# Editing a nanobody against an FMN reductase-like protein

The target was an NADPH-dependent FMN reductase-like domain-containing protein from Actinomycetes.

Target sequence: MSRIVVISGGLGSPSSTRVLSDDIVARLRDALALKGEDLDAQIVELRELAHPITDAMLTGFPTGDLARVVEDVAEADALVVVSPTFSASISELVKSFFDILEPGTVTGKPVLLAATGGTERHSLMIDFAMRPLFSYLGALPVRTGVFAATSDFGGAGAVSLEGRVAQAADELADAMVGAPRKAKDDDFVDFATLLRR

Starting nanobody, numbered sequentially along the chain: QLQLVESGGGLVQPGGSLRLSCEASGFTISRYLTYWYRQAPGKQRELVAFITSDGIINYADSVKGRFTISRDNAKNTVYLQMNSLRPEDTAIYYCVTSLKEGFYITLYWGKGTPVTVSS

Every structure and binding outcome described here was computed rather than measured.

## Tyr104Glu

Binder Tyr104, in CDR3, lay against target Gln42, Val44, Val69 and Asp72, and hydrogen-bonded to that aspartate. In the prediction, Tyr104Glu appeared highly detrimental to binding, so the starting design remained the incumbent, the best design so far. No reliable pose emerged, but glutamate probably sacrificed aromatic packing while placing a negative charge near Asp72.

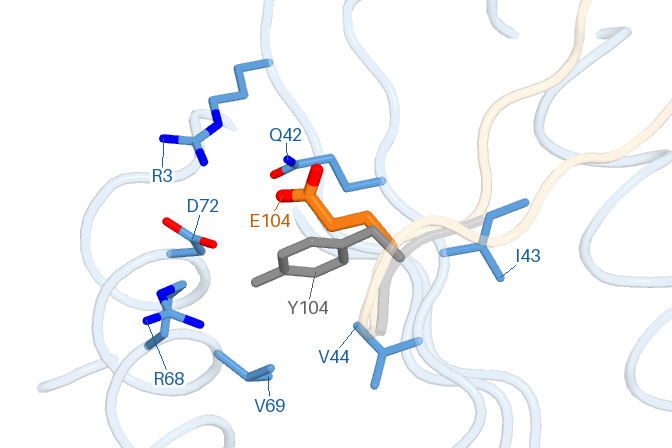
Tyr104Glu laid onto the earlier pose, with the old side chain gray, the new one orange and target residues, including Gln42, Val44 and Asp72, blue. Each close-up shows one of several predicted models, with close polar atoms joined by dashes; the text goes by what most predictions agree on, which may be fewer bonds.

## Tyr104Phe, Ile105Pro and Thr106Asp

This variant changed Tyr104 and two CDR3 neighbors. Ile105 touched target Arg18, Ile43 and Glu45 and shared a backbone hydrogen bond with Ile43, while Thr106 grazed target Ala41. Predicted affinity worsened sharply, and the edits were dropped. The binder could not be placed confidently. Proline lacks an amide hydrogen and may have broken the backbone pairing, although its effect was not isolated.

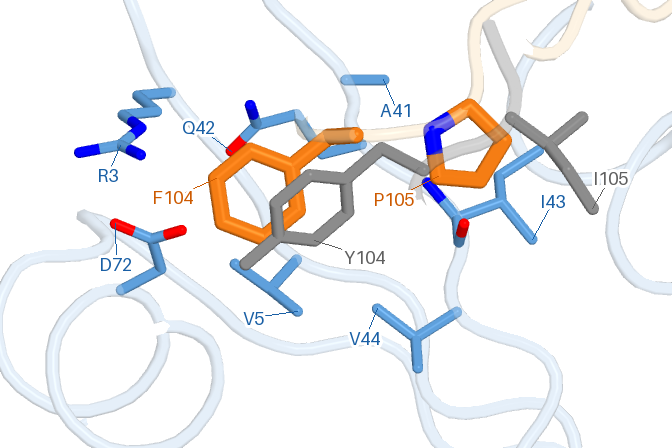
Tyr104Phe and Ile105Pro laid onto the earlier pose beside target Gln42, Ile43, Val44 and Asp72.

## Tyr104Phe

Alone, Tyr104Phe removed just the binder hydroxyl that bonded to target Asp72. The computed verdict on binding was a loss, and tyrosine stayed. The pose was uncertain, but the result suggested that the hydroxyl contributed something beyond the ring's packing.

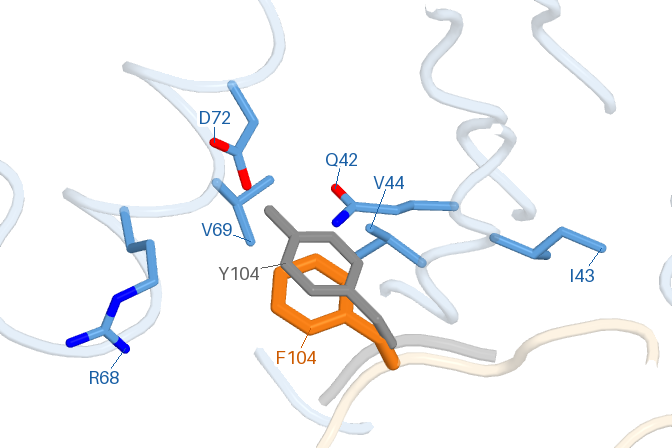
Tyr104Phe near target Gln42, Val44, Val69 and Asp72.

## Leu99Val

Binder Leu99, in CDR3, had no consistent contact with the target. With Leu99Val, the complex was predicted to form far more readily, and this variant became the incumbent. Valine made no consistent contact either, and framework Tyr37 and Arg45 lost their packing against target Ala26 and Asp30, respectively. The contacts did not explain the gain; the β-branched side chain may have favored a suitable loop shape.

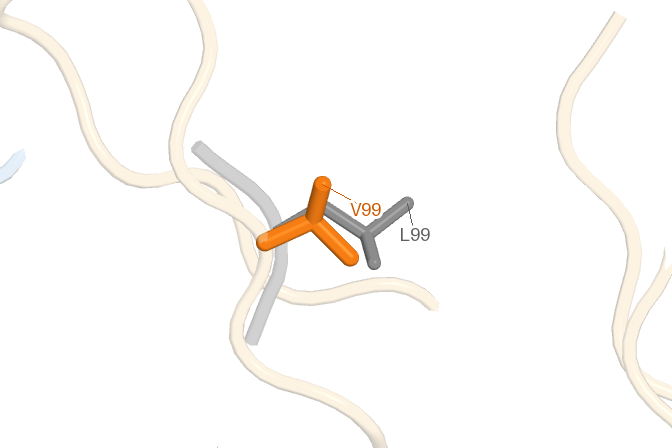
Leu99Val, with no target residue close enough to be drawn.

## Tyr104Arg

In the incumbent, Tyr104 still touched target Gln42, Val44 and Val69 and bonded to Asp72. Given Tyr104Arg, binding was expected to diminish, and the edit was rejected. Arginine kept the Gln42 contact and formed a salt bridge with Asp72, but left both valines. Charge pairing apparently did not repay the lost hydrophobic packing in this background.

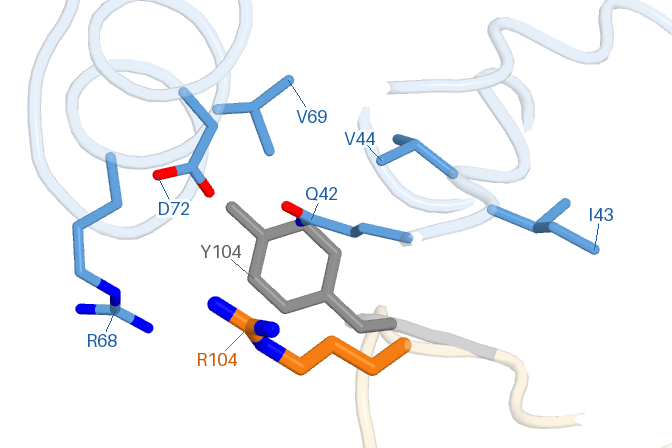
Tyr104Arg beside target Gln42, Val44, Val69 and Asp72.

## Asp54Ser, Tyr104His and Leu107Asp

Besides Tyr104, these edits replaced CDR2 Asp54, which brushed target Ser13 and Pro14, and CDR3 Leu107, which rested on target Asp22 and Val25. The variant was predicted to associate much less readily than the incumbent and was discarded. No dependable pose was found. Aspartate at 107 was a plausible cause, since it would replace a hydrophobic contact with a like charge beside Asp22.

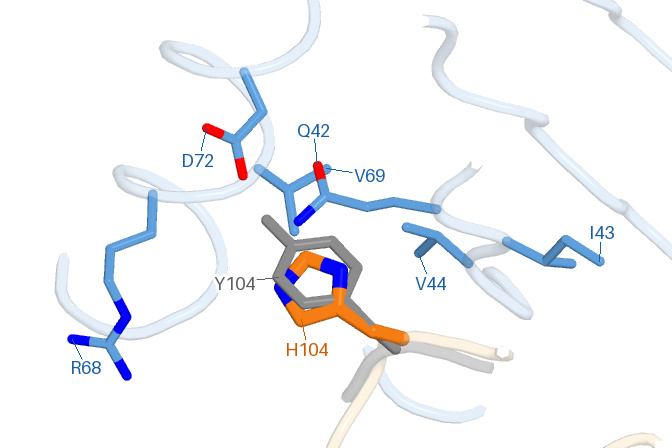
Tyr104His laid onto the earlier pose near target Gln42, Val44 and Asp72.

## Leu33Ser

Binder Leu33, in CDR1, leaned on target Pro14 and Arg18. Leu33Ser appeared detrimental to modelled binding, so leucine was retained. Serine only skimmed target Asp22. Binder Tyr37, Arg45 and Phe50 gained packing, while binder Asp61 lost a backbone hydrogen bond to target Gly154. The small polar side chain probably left uncovered a surface that leucine had buried.

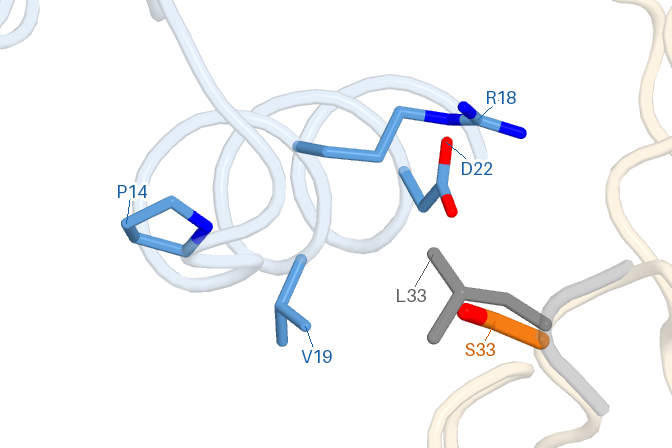
Leu33Ser with target Pro14, Arg18, Val19 and Asp22.

## Lys100Ala and Ile105Val

In CDR3, Lys100 formed a salt bridge with target Glu48, and Ile105 paired with the target strand at Ile43. With both shortened, predicted affinity improved, making this variant the incumbent.

Ala100 gave up the salt bridge and scarcely reached target Arg18. Val105 lost target Glu45 but kept Arg18, Ile43 and the backbone bond. Binder Leu33, Tyr37 and Arg45 gained packing on target Val19, Ala26 and Asp30, respectively, while binder Asp61 released target Gly154 and Gly155. Smaller side chains may have let the binder settle against the helix, though neither edit was tested alone.

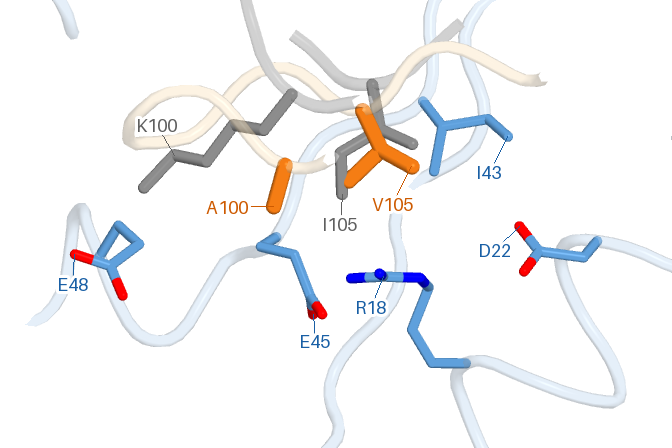
Lys100Ala and Ile105Val near target Arg18, Ile43, Glu45 and Glu48.

## Phe103Arg and Tyr104Trp

CDR3 Phe103 sat among target Glu48, Leu49, Asp65 and Val69, its backbone bonded to Glu45, while Tyr104 engaged target Gln42 and Asp72. The computed binding verdict was a large loss, and the incumbent stood. Arg103 gained a salt bridge to Asp65 but lost Val69; Trp104 touched target Gln42 and Val44 without bonding to Asp72. Either a charge in a partly hydrophobic pocket or the missing hydrogen bond could have been responsible.

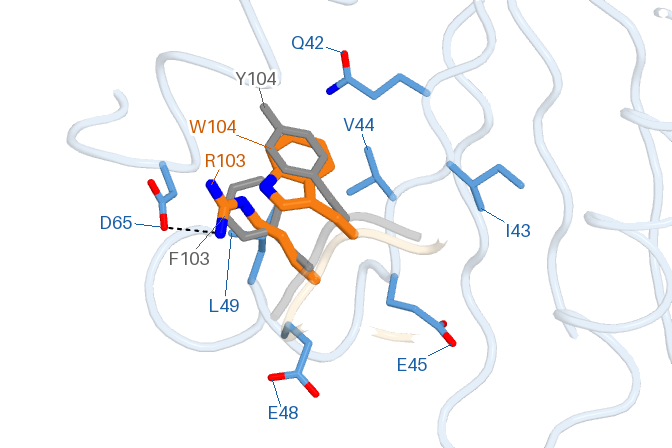
Phe103Arg and Tyr104Trp with target Gln42, Val44, Leu49 and Asp65.

## Ser98Asn and Phe103Val

CDR3 Ser98 hydrogen-bonded to target Arg18 and Asp22, and Phe103 occupied the pocket by target Leu49 and Val69. After both edits, the complex was expected to form far less readily, and neither was kept. The pose was unreliable. Asparagine may have disturbed serine's short-range bonds, and valine may have underfilled the pocket.

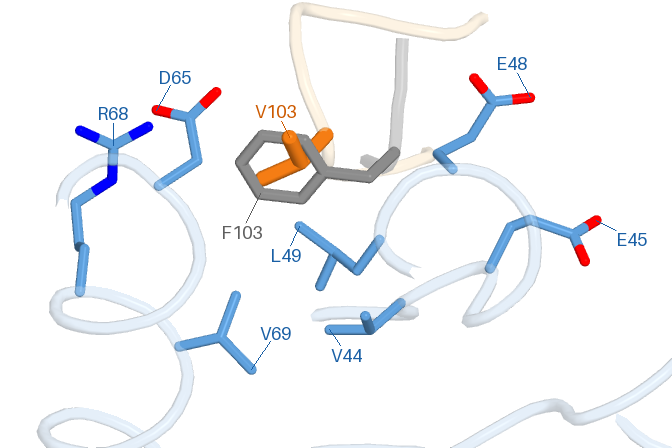
Phe103Val near target Glu48, Leu49, Asp65 and Val69.

## Ile57Leu and Phe103Arg

CDR2 Ile57 had no lasting target contact, whereas Phe103 filled the pocket just described. Given these edits, greatly diminished binding was predicted, and the incumbent remained. No trustworthy pose resulted. A second loss involving Phe103Arg cast suspicion on arginine there, without isolating it.

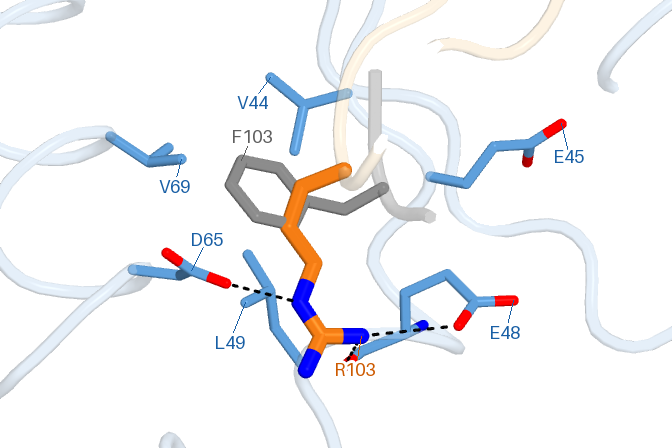
Phe103Arg beside target Glu48, Leu49, Asp65 and Val69.

## Val99Asn, Ala100Ser and Gly102Arg

In CDR3, Val99 had no regular target partner, while Ala100 and Gly102 lightly touched target Arg18 and Glu48, respectively. The variant was modelled as associating far less readily than the incumbent and was set aside. Its placement was uncertain. With so little direct contact to lose, a change in loop shape, perhaps from replacing valine or the flexible glycine, was a reasonable explanation.

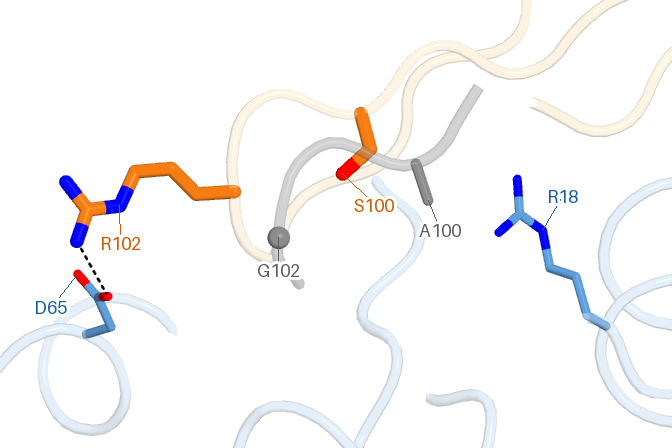
Ala100Ser and Gly102Arg with target Arg18 and Asp65.

## Asn58Gly, Phe103Trp and Tyr104Arg

CDR2 Asn58 hydrogen-bonded to the backbone of target Gly157, Phe103 occupied its pocket, and Tyr104 contacted target Gln42 and Asp72. Together, the edits appeared beneficial to predicted binding, and the variant became the incumbent.

Gly58 merely brushed Gly157. Trp103 kept the backbone bond to target Glu45, packed against Gln42, Val44, Leu49, Asp65 and Val69, and hydrogen-bonded to Asp65. Arg104 bonded to target Gln42. Binder Gln44 also gained a hydrogen bond to target Asp170, and binder Leu107 reached target Ile43. The indole plausibly suited a hydrophobic pocket with an acidic rim, but no edit could be credited separately, and Tyr104Arg alone had fared worse earlier.

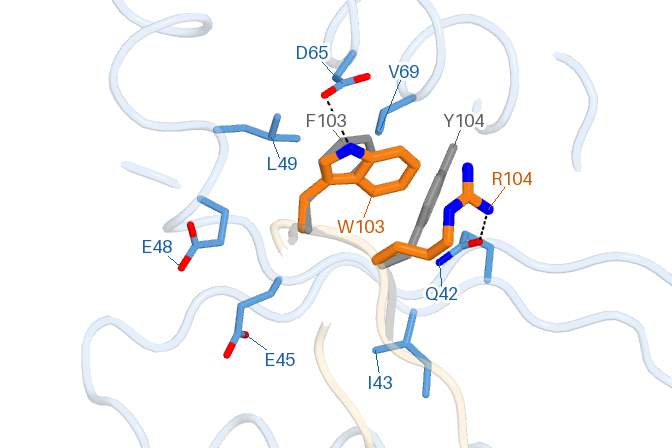
Phe103Trp and Tyr104Arg with target Gln42, Glu45, Leu49, Asp65 and Val69.

## Arg104Asn and Val105Leu

Binder Arg104 bonded to target Gln42, and Val105 lay against target Arg18 and Ile43. With these edits, computed affinity fell steeply, and the incumbent was kept. No convincing pose was obtained. Asparagine might have lacked reach, while leucine, unlike valine and isoleucine, lacks the β-branching that favors strand pairing.

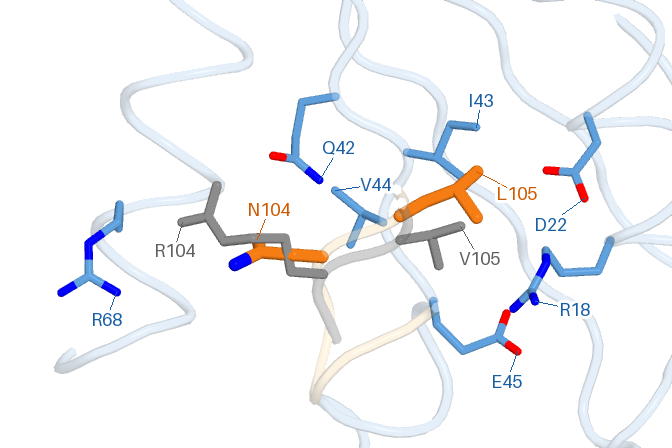
Arg104Asn and Val105Leu laid onto the earlier pose near target Arg18, Gln42 and Ile43.

## Asp54Ser, Tyr59Arg and Ser98Arg

In CDR2, Asp54 now rested on target Pro14, and Tyr59 shared a backbone hydrogen bond with target Val159. CDR3 Ser98 still bridged target Arg18 and Asp22. The binding prediction was a heavy loss, so none of the edits was carried forward. The pose was unresolved, but arginine at 98 could have crowded the serine's site and repelled Arg18.

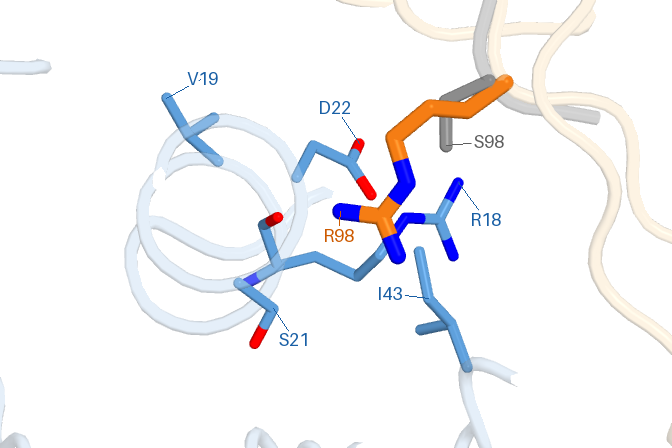
Ser98Arg laid onto the earlier pose beside target Arg18, Val19 and Asp22.

## Phe50Tyr, Ile57Leu and Ser98Thr

CDR2 Phe50 contacted target Val19, Phe153 and Val159, Ile57 grazed target Gly155 and Ala156, and Ser98 bonded to target Arg18 and Asp22. With these edits, the complex was predicted to form much less readily, and the incumbent held.

Tyr50 kept Val19 and bonded to the Val159 backbone, but lost packing on Phe153 and Val159. Leu57 skimmed target Ala158. Thr98 kept a hydrogen bond to Arg18 but lost the backbone bond to it and the bond to Asp22. Binder Leu47 gained target Leu161, while binder Leu107 lost target Val25. Poorer hydrophobic packing and disturbed hydrogen bonding may both have contributed.

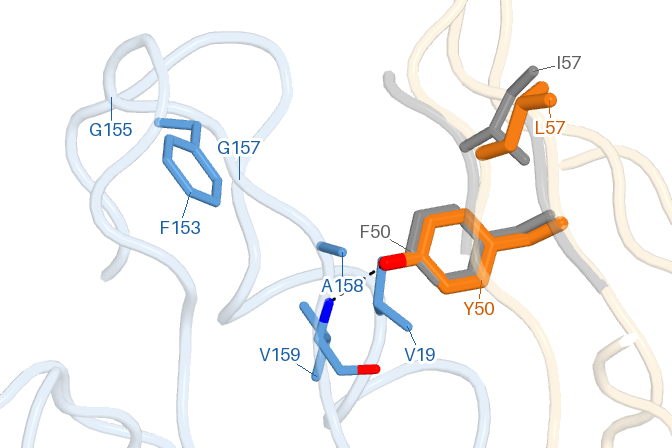
Phe50Tyr and Ile57Leu near target Val19, Phe153, Ala158 and Val159.

## The resulting design and the target's preferences

The best design carried Asn58Gly, Leu99Val, Lys100Ala, Phe103Trp, Tyr104Arg and Ile105Val. Its interface was modelled confidently, and its predicted binding was far better than the starting design's.

Final sequence: QLQLVESGGGLVQPGGSLRLSCEASGFTISRYLTYWYRQAPGKQRELVAFITSDGIIGYADSVKGRFTISRDNAKNTVYLQMNSLRPEDTAIYYCVTSVAEGWRVTLYWGKGTPVTVSS

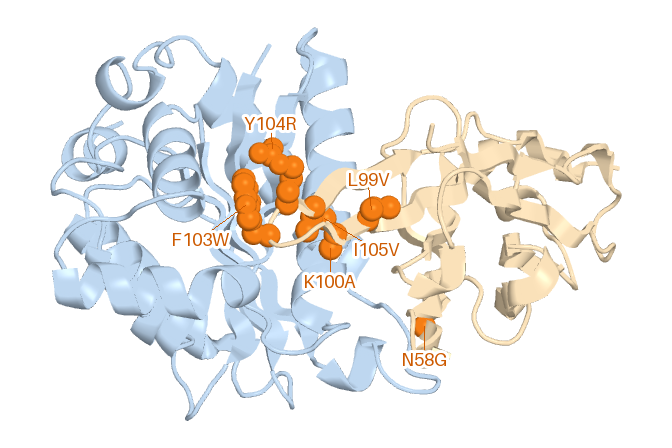
The final complex, with the target pale blue, the binder pale orange and side chains that differ from the start as orange spheres.

The predictions favored a CDR3 paired with the target strand at Ile43 and Glu45, with a large aromatic at binder position 103 and a β-branched residue at 105. Position 104 did better with tyrosine in single edits, and arginine was accepted only alongside Trp103 and Gly58. Valine at 99 gave the largest gain despite making no steady contact.

Against the target helix bearing Arg18, Val19 and Asp22, the favored binder kept a small hydrogen-bonding Ser98 and hydrophobic Leu33, Phe50 and Leu107, although only position 33 was tested alone. The predictions disfavored serine at 33 and glutamate at 104. Combined edits also cautioned against larger residues at 98, arginine or valine at 103, proline or leucine at 105, and aspartate at 107. Variants that traded hydrophobic packing for a new salt bridge were predicted to bind worse.